The target is an ESX-1 secretion-associated protein from Mycobacteriaceae. Its binding site is mostly helical, with aromatic and aliphatic side chains set among charged and polar ones, and includes a short stretch of loop.

Target sequence: MSDNLGAGAPFRVDYTELKKFAQEHDLNAEELTQWAAGDPDFPERYLATHGKVNFGTYLKIREFMASKQIAGTAFAEHNLQTSTALRAAVTATKATEEANAAAITATKMV

The starting design, a 72-residue minibinder: MSSSREPMKEKKLFDETEEAIEKILKALEDGTLTPKEAIEILEERAKKIEHKSPFSALFYRTLKEGVKDDNN

In silico complex, binder last:
Amino acid sequence: MSDNLGAGAPFRVDYTELKKFAQEHDLNAEELTQWAAGDPDFPERYLATHGKVNFGTYLKIREFMASKQIAGTAFAEHNLQTSTALRAAVTATKATEEANAAAITATKMV
Amino acid sequence: MSSSREPMKEKKLFDETEEAIEKILKALEDGTLTPKEAIEILEERAKKIEHKSPFSALFYRTLKEGVKDDNN
């Protein structure tokens, strides 16, 4: 894509590594979305197997599963924002490298 | 770019917490643990993990309160 101006360039970006990290965050977001949905039947399975003598514990499980859903959704969104930022960094770095290469070429034409 | 508090690390610790809680609840059901013993274990586990995962510690303590309410 861009010309390599030879050994000794002060900065090189490994686009493959940045894209890999973005992909990992996309996969994390998918996993966290499924995790946030969880097992909606779990509180009811607890109630059915432990009866009314453990009703307070059932209520706490139910309450916490709602909190997990909220937290998991926020975790997934954080990963998507990170993936977006990584992909934007690739684009911006490519633009900077192209501008630097053009500036070097213009200097040599003088 | 790396974060010491990444959401996937939180998920991993919470999944381990869910497994531990399922074992504690099963032990309560089959009589292997008394309610008092379960309350003590839940608090001990909350203290052990709270620096790494405050969310997982909250889960342990929330369930501790539920067990206490059921056995007051």

The binder's helix 1 runs past target residues including L32, W35, Y46 and F75, while its helix 3 meets the target from N54 to A71. All structures and binding effects here are computed predictions, and experiments might show something different. Each step edits the best design so far, called the parent.

## Step 1: F55H

Is the F55H variant predicted to be a stronger binder than the parent, or a weaker one?

A weaker one. The binder's F55, in helix 3, rests against the target's F64, S67, K68 and A71. With histidine there, the binder cannot be placed reliably. A more polar ring probably suits this largely hydrocarbon surface less well, and the starting design remains the parent.

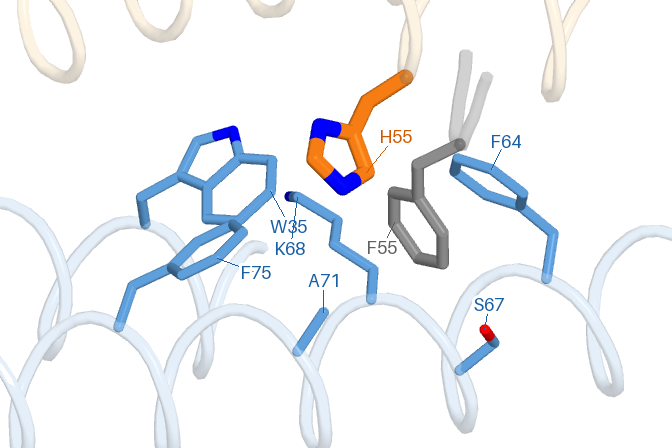
F55H, with the old side chain in gray, the new in orange, and target residues including W35, F64, K68 and A71 in blue. Here and below, any dashes link polar atoms that lie close in one sampled model; the discussion ignores those that don't recur across predictions.

## Step 2: T62V

Would dropping T62V from consideration mean missing a better binder?

No, predicted binding declines, and the edit is dropped. T62 in binder helix 3 lies against the target's K60, whereas the variant has no dependable placement. Valine is about the size of threonine but replaces its hydroxyl with a methyl, which suggests that a small polar group is useful beside this lysine.

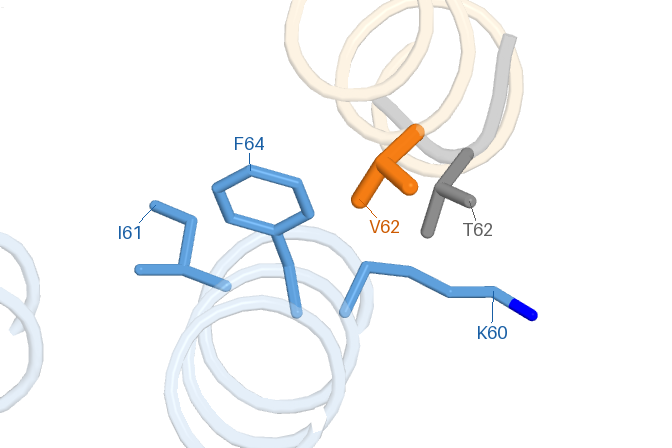
T62V beside the target's K60, I61 and F64.

## Step 3: E10R

Does E10R make this a better binder?

No, it is predicted to make a worse one. The binder's E10, in helix 1, touches the target's F75. Arginine lengthens the side chain and reverses its charge, and the binding arrangement becomes uncertain. E10 has no salt bridge to the target to lose, so the contacts leave the decline unexplained.

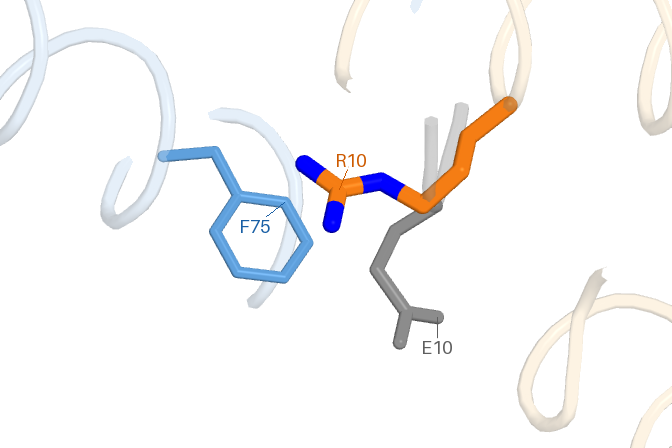
E10R next to the target's F75.

## Step 4: D70E

Would D70E tighten or loosen the grip on the target?

Loosen it, according to the prediction. D70 in binder helix 3 sits against the target's N54 and G56, and hydrogen-bonds to the backbone of G56 and T57 and to the T57 side chain. Glutamate keeps the charge but yields no reliable complex. Its extra methylene may push the carboxylate beyond the spot where those bonds can form.

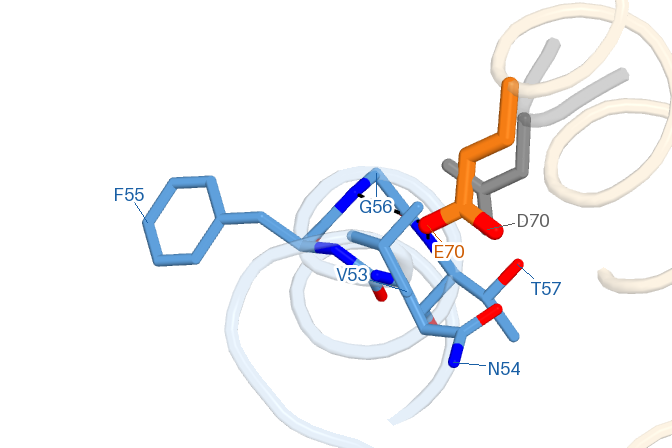
D70E with the target segment from V53 to T57.

## Step 5: E10K

Does binding rise after E10K?

No, computed binding falls. Lysine replaces the helix 1 glutamate that touches the target's F75, and the binder's position is again unclear. Both positive replacements fare worse, hinting that charge matters here, though no particular contact shows why.

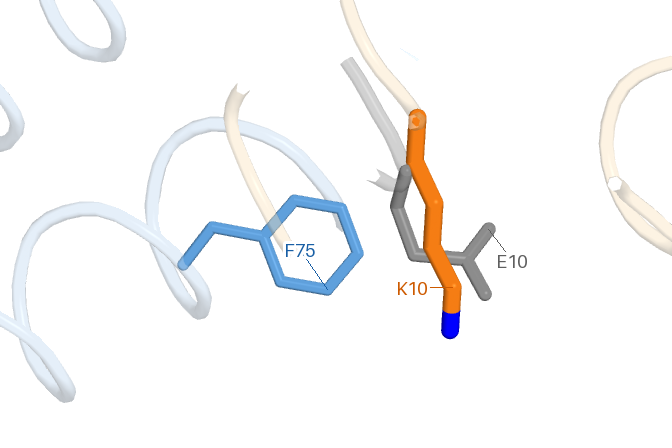
E10K alongside the target's F75.

## Step 6: G66I

Which better describes the G66I variant: a stronger binder than the parent, or a weaker one?

A far weaker one, as modelled. The backbone of G66, in binder helix 3, hydrogen-bonds to the target's T57. Glycine allows a very close approach, which a branched isoleucine would probably obstruct, although the variant's structure is too uncertain to confirm a clash.

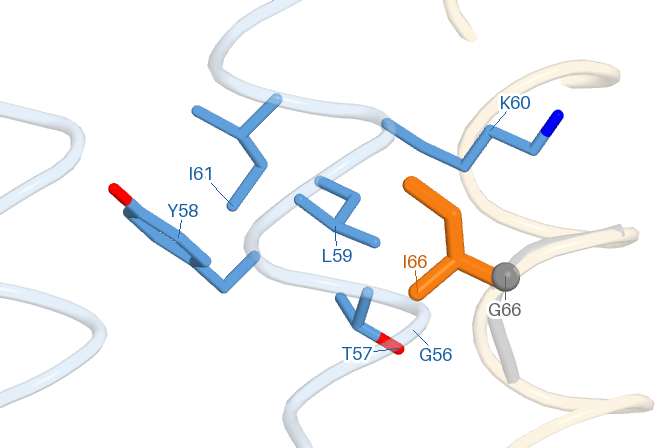
G66I, laid onto the parent's pose, with target residues G56 to I61.

## Step 7: F59V and L63F

Would passing over the pair F59V and L63F mean missing a better binder?

No, binding is expected to decline. In binder helix 3, F59 contacts the target's F64 and M65, and L63 contacts its K60 and I61. The variant settles into no trustworthy arrangement. Shrinking one side chain while enlarging the other may spoil the fit, but neither edit can be blamed alone.

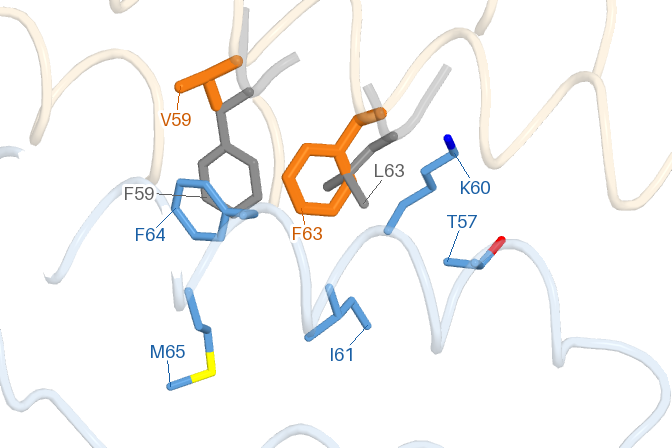
F59V and L63F near the target's K60, I61, F64 and M65.

## Step 8: F55L

Does F55L make the design a better binder?

Yes, a far better one by prediction, and it becomes the parent. In binder helix 3, L55 keeps phenylalanine's contacts with the target's F64, K68 and A71, and exchanges S67 for W35. Elsewhere, binder F59 loses target M65 and binder L63 loses target K60.

Leucine is nonpolar, unlike the histidine tried earlier, and it is branched where both earlier residues have flat rings. That combination plausibly fits better between the target's W35 and F64.

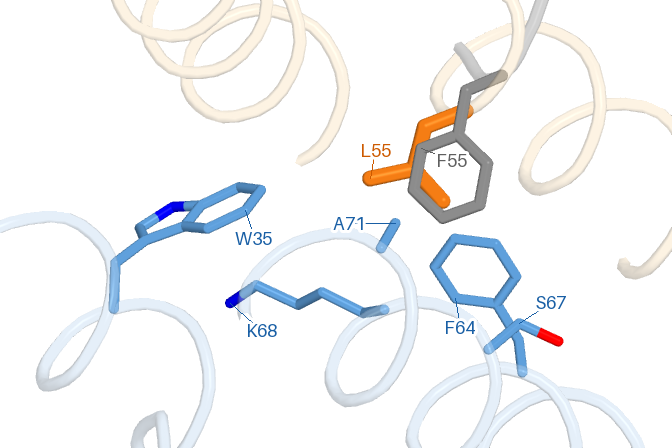
F55L among the target's W35, F64, S67, K68 and A71.

## Step 9: K11F

Would K11F tighten or loosen the binder's hold?

It loosens the modelled hold. K11 in binder helix 1 lies along the target's E31, L32 and W35 and forms a salt bridge with E31. Phenylalanine keeps L32 and W35, adds F75 and a backbone hydrogen bond to W35, and gives up E31.

The binder's S4 and R5 gain contacts, but its P7 and E10 leave target F75, and its L55 leaves target K68. These losses, with the salt bridge, appear to outweigh the gains.

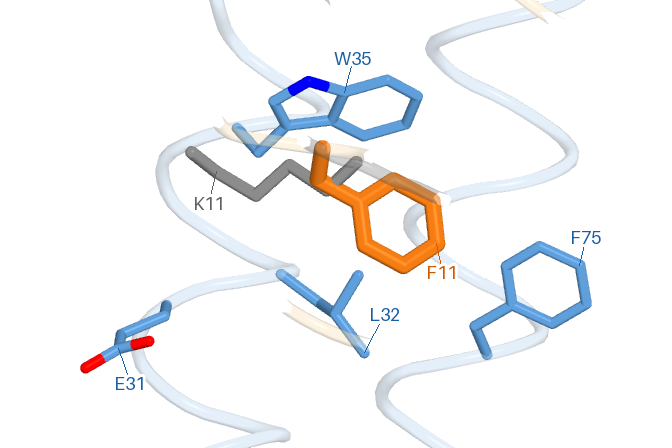
K11F with the target's E31, L32, W35 and F75.

## Step 10: D70Y

Does binding rise with D70Y?

No, it is predicted to fall. Tyrosine at this helix 3 position touches only the target's N54, and aspartate's hydrogen bonds to target G56 and T57 disappear. A new contact between binder P7 and target H78 does not make up the difference. Together with D70E, this suggests a need for a short, precisely placed acceptor.

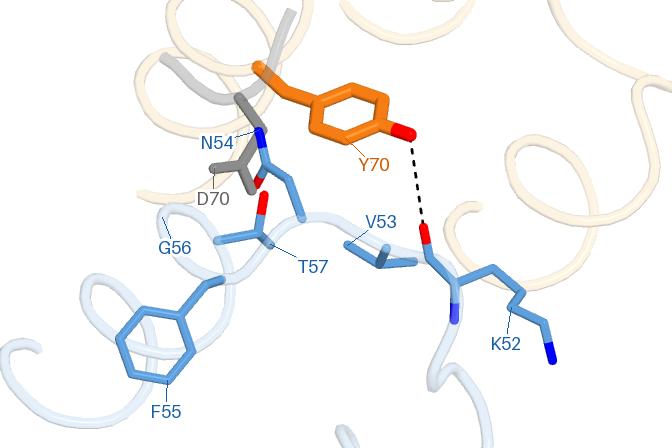
D70Y with the target segment from K52 to T57.

## Step 11: M8Y

Is the M8Y variant a stronger or a weaker binder than the parent?

Much weaker, in the prediction. M8 in binder helix 1 nestles against the target's N28, E31 and L32, while the tyrosine variant has no well-defined bound position. Flexible methionine can probably follow a surface that a rigid, bulky ring cannot.

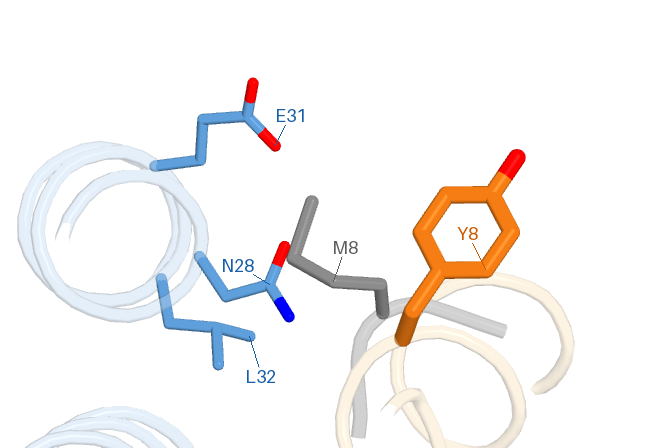
M8Y near the target's N28, E31 and L32.

## Step 12: E10Y

Would leaving out E10Y mean missing a better binder?

No, computed binding drops sharply. The helix 1 glutamate touches the target's F75, but tyrosine finds no lasting partner. The binder shifts, and its L55 loses the target's K68 and A71. With three different replacements all faring worse, glutamate may help maintain the binder's overall seating, and a nearby target ring is no guarantee of aromatic stacking.

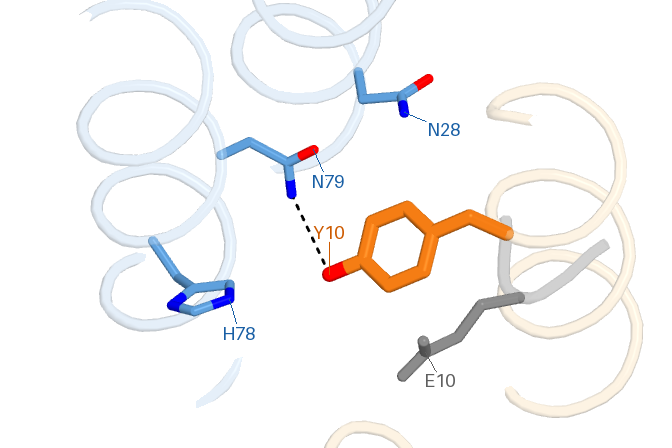
E10Y, with the parent laid onto the new pose, near the target's N28, H78 and N79.

## Step 13: F59R

Does F59R make for a better binder?

No, it is predicted to give a far worse one. In this parent, F59 of helix 3 leans on the target's F64. With arginine, no credible binding geometry emerges. The likely cost is trading an aromatic ring for a charge beside a hydrophobic patch.

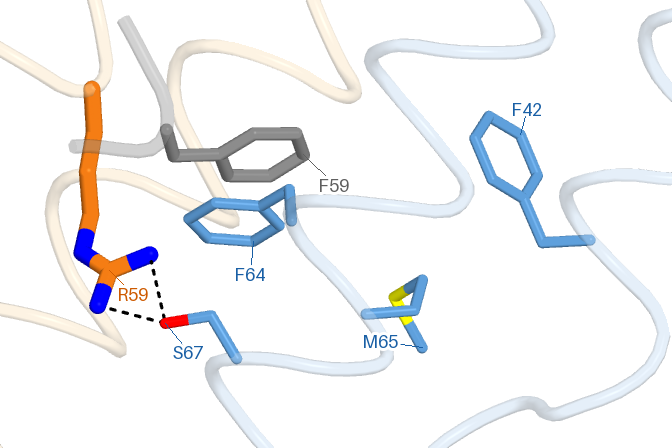
F59R near the target's F42, F64, M65 and S67.

## Step 14: T62W

Would T62W tighten or loosen the grip?

The predicted grip loosens. Threonine in helix 3 touches only the target's K60. Tryptophan reaches target K60, E63 and F64, and hydrogen-bonds to E63 and the K60 backbone, while binder L55 loses target K68. The added contacts do not explain the decline, though the large ring may disturb how helix 3 sits.

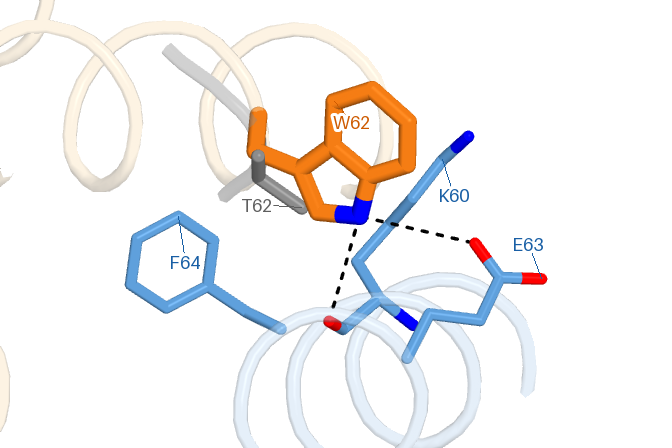
T62W beside the target's K60, E63 and F64.

## Step 15: L25N

Does binding rise after L25N?

No, predicted binding stays about flat, and the parent keeps its leucine. Either side chain at this helix 1 position touches the target's Y46, and in the variant binder P7 also reaches target H78. The contact with Y46 apparently depends little on a hydrophobic partner.

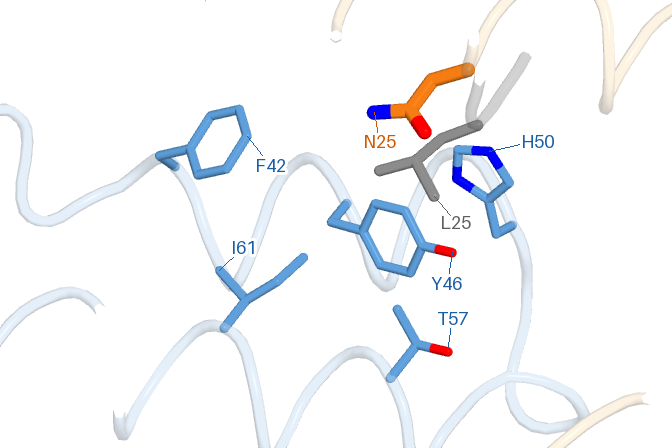
L25N with target residues including F42, Y46 and H50.

## Step 16: P7Q and K9E

Which better describes the variant with P7Q and K9E: stronger than the parent, or weaker?

Stronger, as computed, and both helix 1 edits are carried forward. Q7 keeps proline's contact with the target's F75, adds H78, and hydrogen-bonds to H78 and N79. Binder position 9 has no stable target contact before or after. Meanwhile, binder M1 reaches target H78, binder S4 hydrogen-bonds to target N79, and binder F59 regains target M65.

Glutamine's amide suits these polar partners, and removing proline may steady the helix. Still, the edits arrive together, so the charge reversal at position 9 could also contribute.

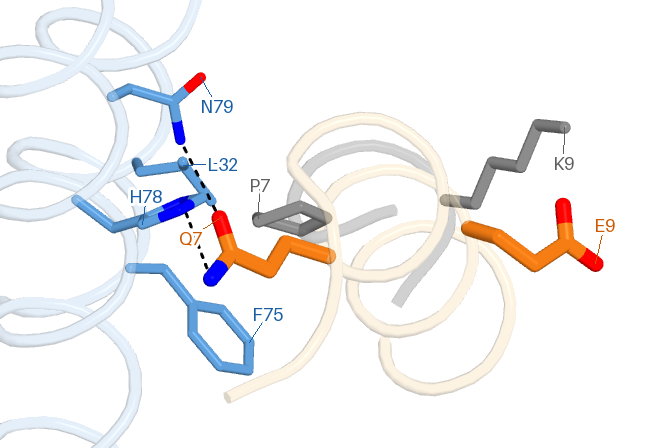
P7Q and K9E with the target's L32, F75, H78 and N79.

## Step 17: E22D and E29F

Would setting aside E22D and E29F mean missing a better binder?

No, the variant is expected to bind about the same, and neither helix 1 edit is kept. Binder position 22 makes no consistent target contact in either form. E29 touches and hydrogen-bonds to the target's H50, whereas F29 loses that bond and spreads across target Y46, H50 and N54. Broader packing may roughly repay the lost bond, though the two edits are not tested separately.

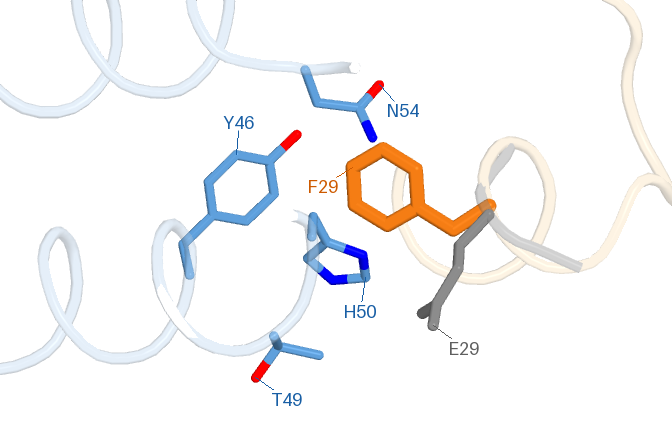
E29F near the target's Y46, T49, H50 and N54.

## Step 18: F59Y

Does F59Y make this a better binder?

Yes, predicted binding improves, and the edit is kept. Y59 in helix 3 still rests on the target's F64 but no longer touches M65, and binder M1 loses target H78. No new contact accounts for the gain. Unlike the valine and arginine tried here, tyrosine preserves the aromatic ring, and its hydroxyl might suit a partly exposed position.

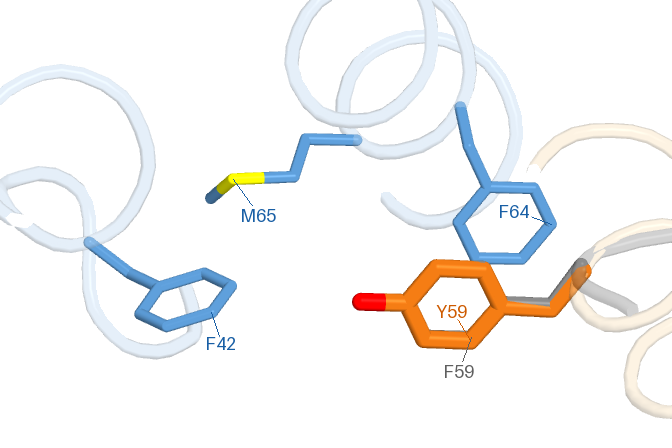
F59Y beside the target's F42, F64 and M65.

## The resulting design and what the target favors

The best design carries P7Q, K9E, F55L and F59Y. It is predicted to bind far better than the start, with a confidently modelled interface.

Final sequence: MSSSREQMEEKKLFDETEEAIEKILKALEDGTLTPKEAIEILEERAKKIEHKSPLSALYYRTLKEGVKDDNN

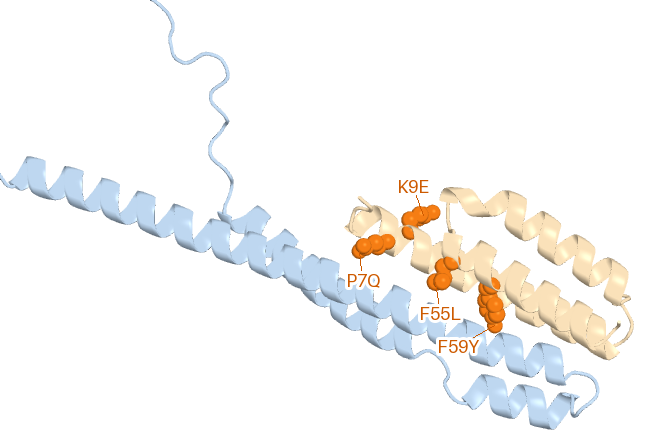
The whole final complex, with the target in pale blue, the binder in pale orange and side chains that differ from the start as orange spheres.

The predictions favor a hydrophobic center around the target's W35 and F64, supplied by the binder's F14, L55, L58 and Y59. Leucine at 55 gives the clearest gain, and tyrosine is the best residue tried at 59. Nearby, binder D15 hydrogen-bonds to target W35 and binder E18 pairs with target K68, though neither is tested by an edit.

Along binder helix 1, the predictions favor flexible methionine at 8, glutamate at 10, and a lysine at 11 that can pair with the target's E31. Glutamine at 7, facing the target's H78 and N79, is favored in combination with glutamate at 9. Binder positions 25 and 29 appear more tolerant. Along helix 3, the preference is for compact residues: threonine at 62, glycine at 66, and aspartate at 70 to hydrogen-bond with the target's G56 and T57.

On the binder, the predictions argue against positive charge at 10 or 59, histidine at 55, added bulk at 66 or 70, valine at 62, and large rings at 8, 10, 11 or 62. They favor side chains of the appropriate length and polarity over those that simply touch more of the target.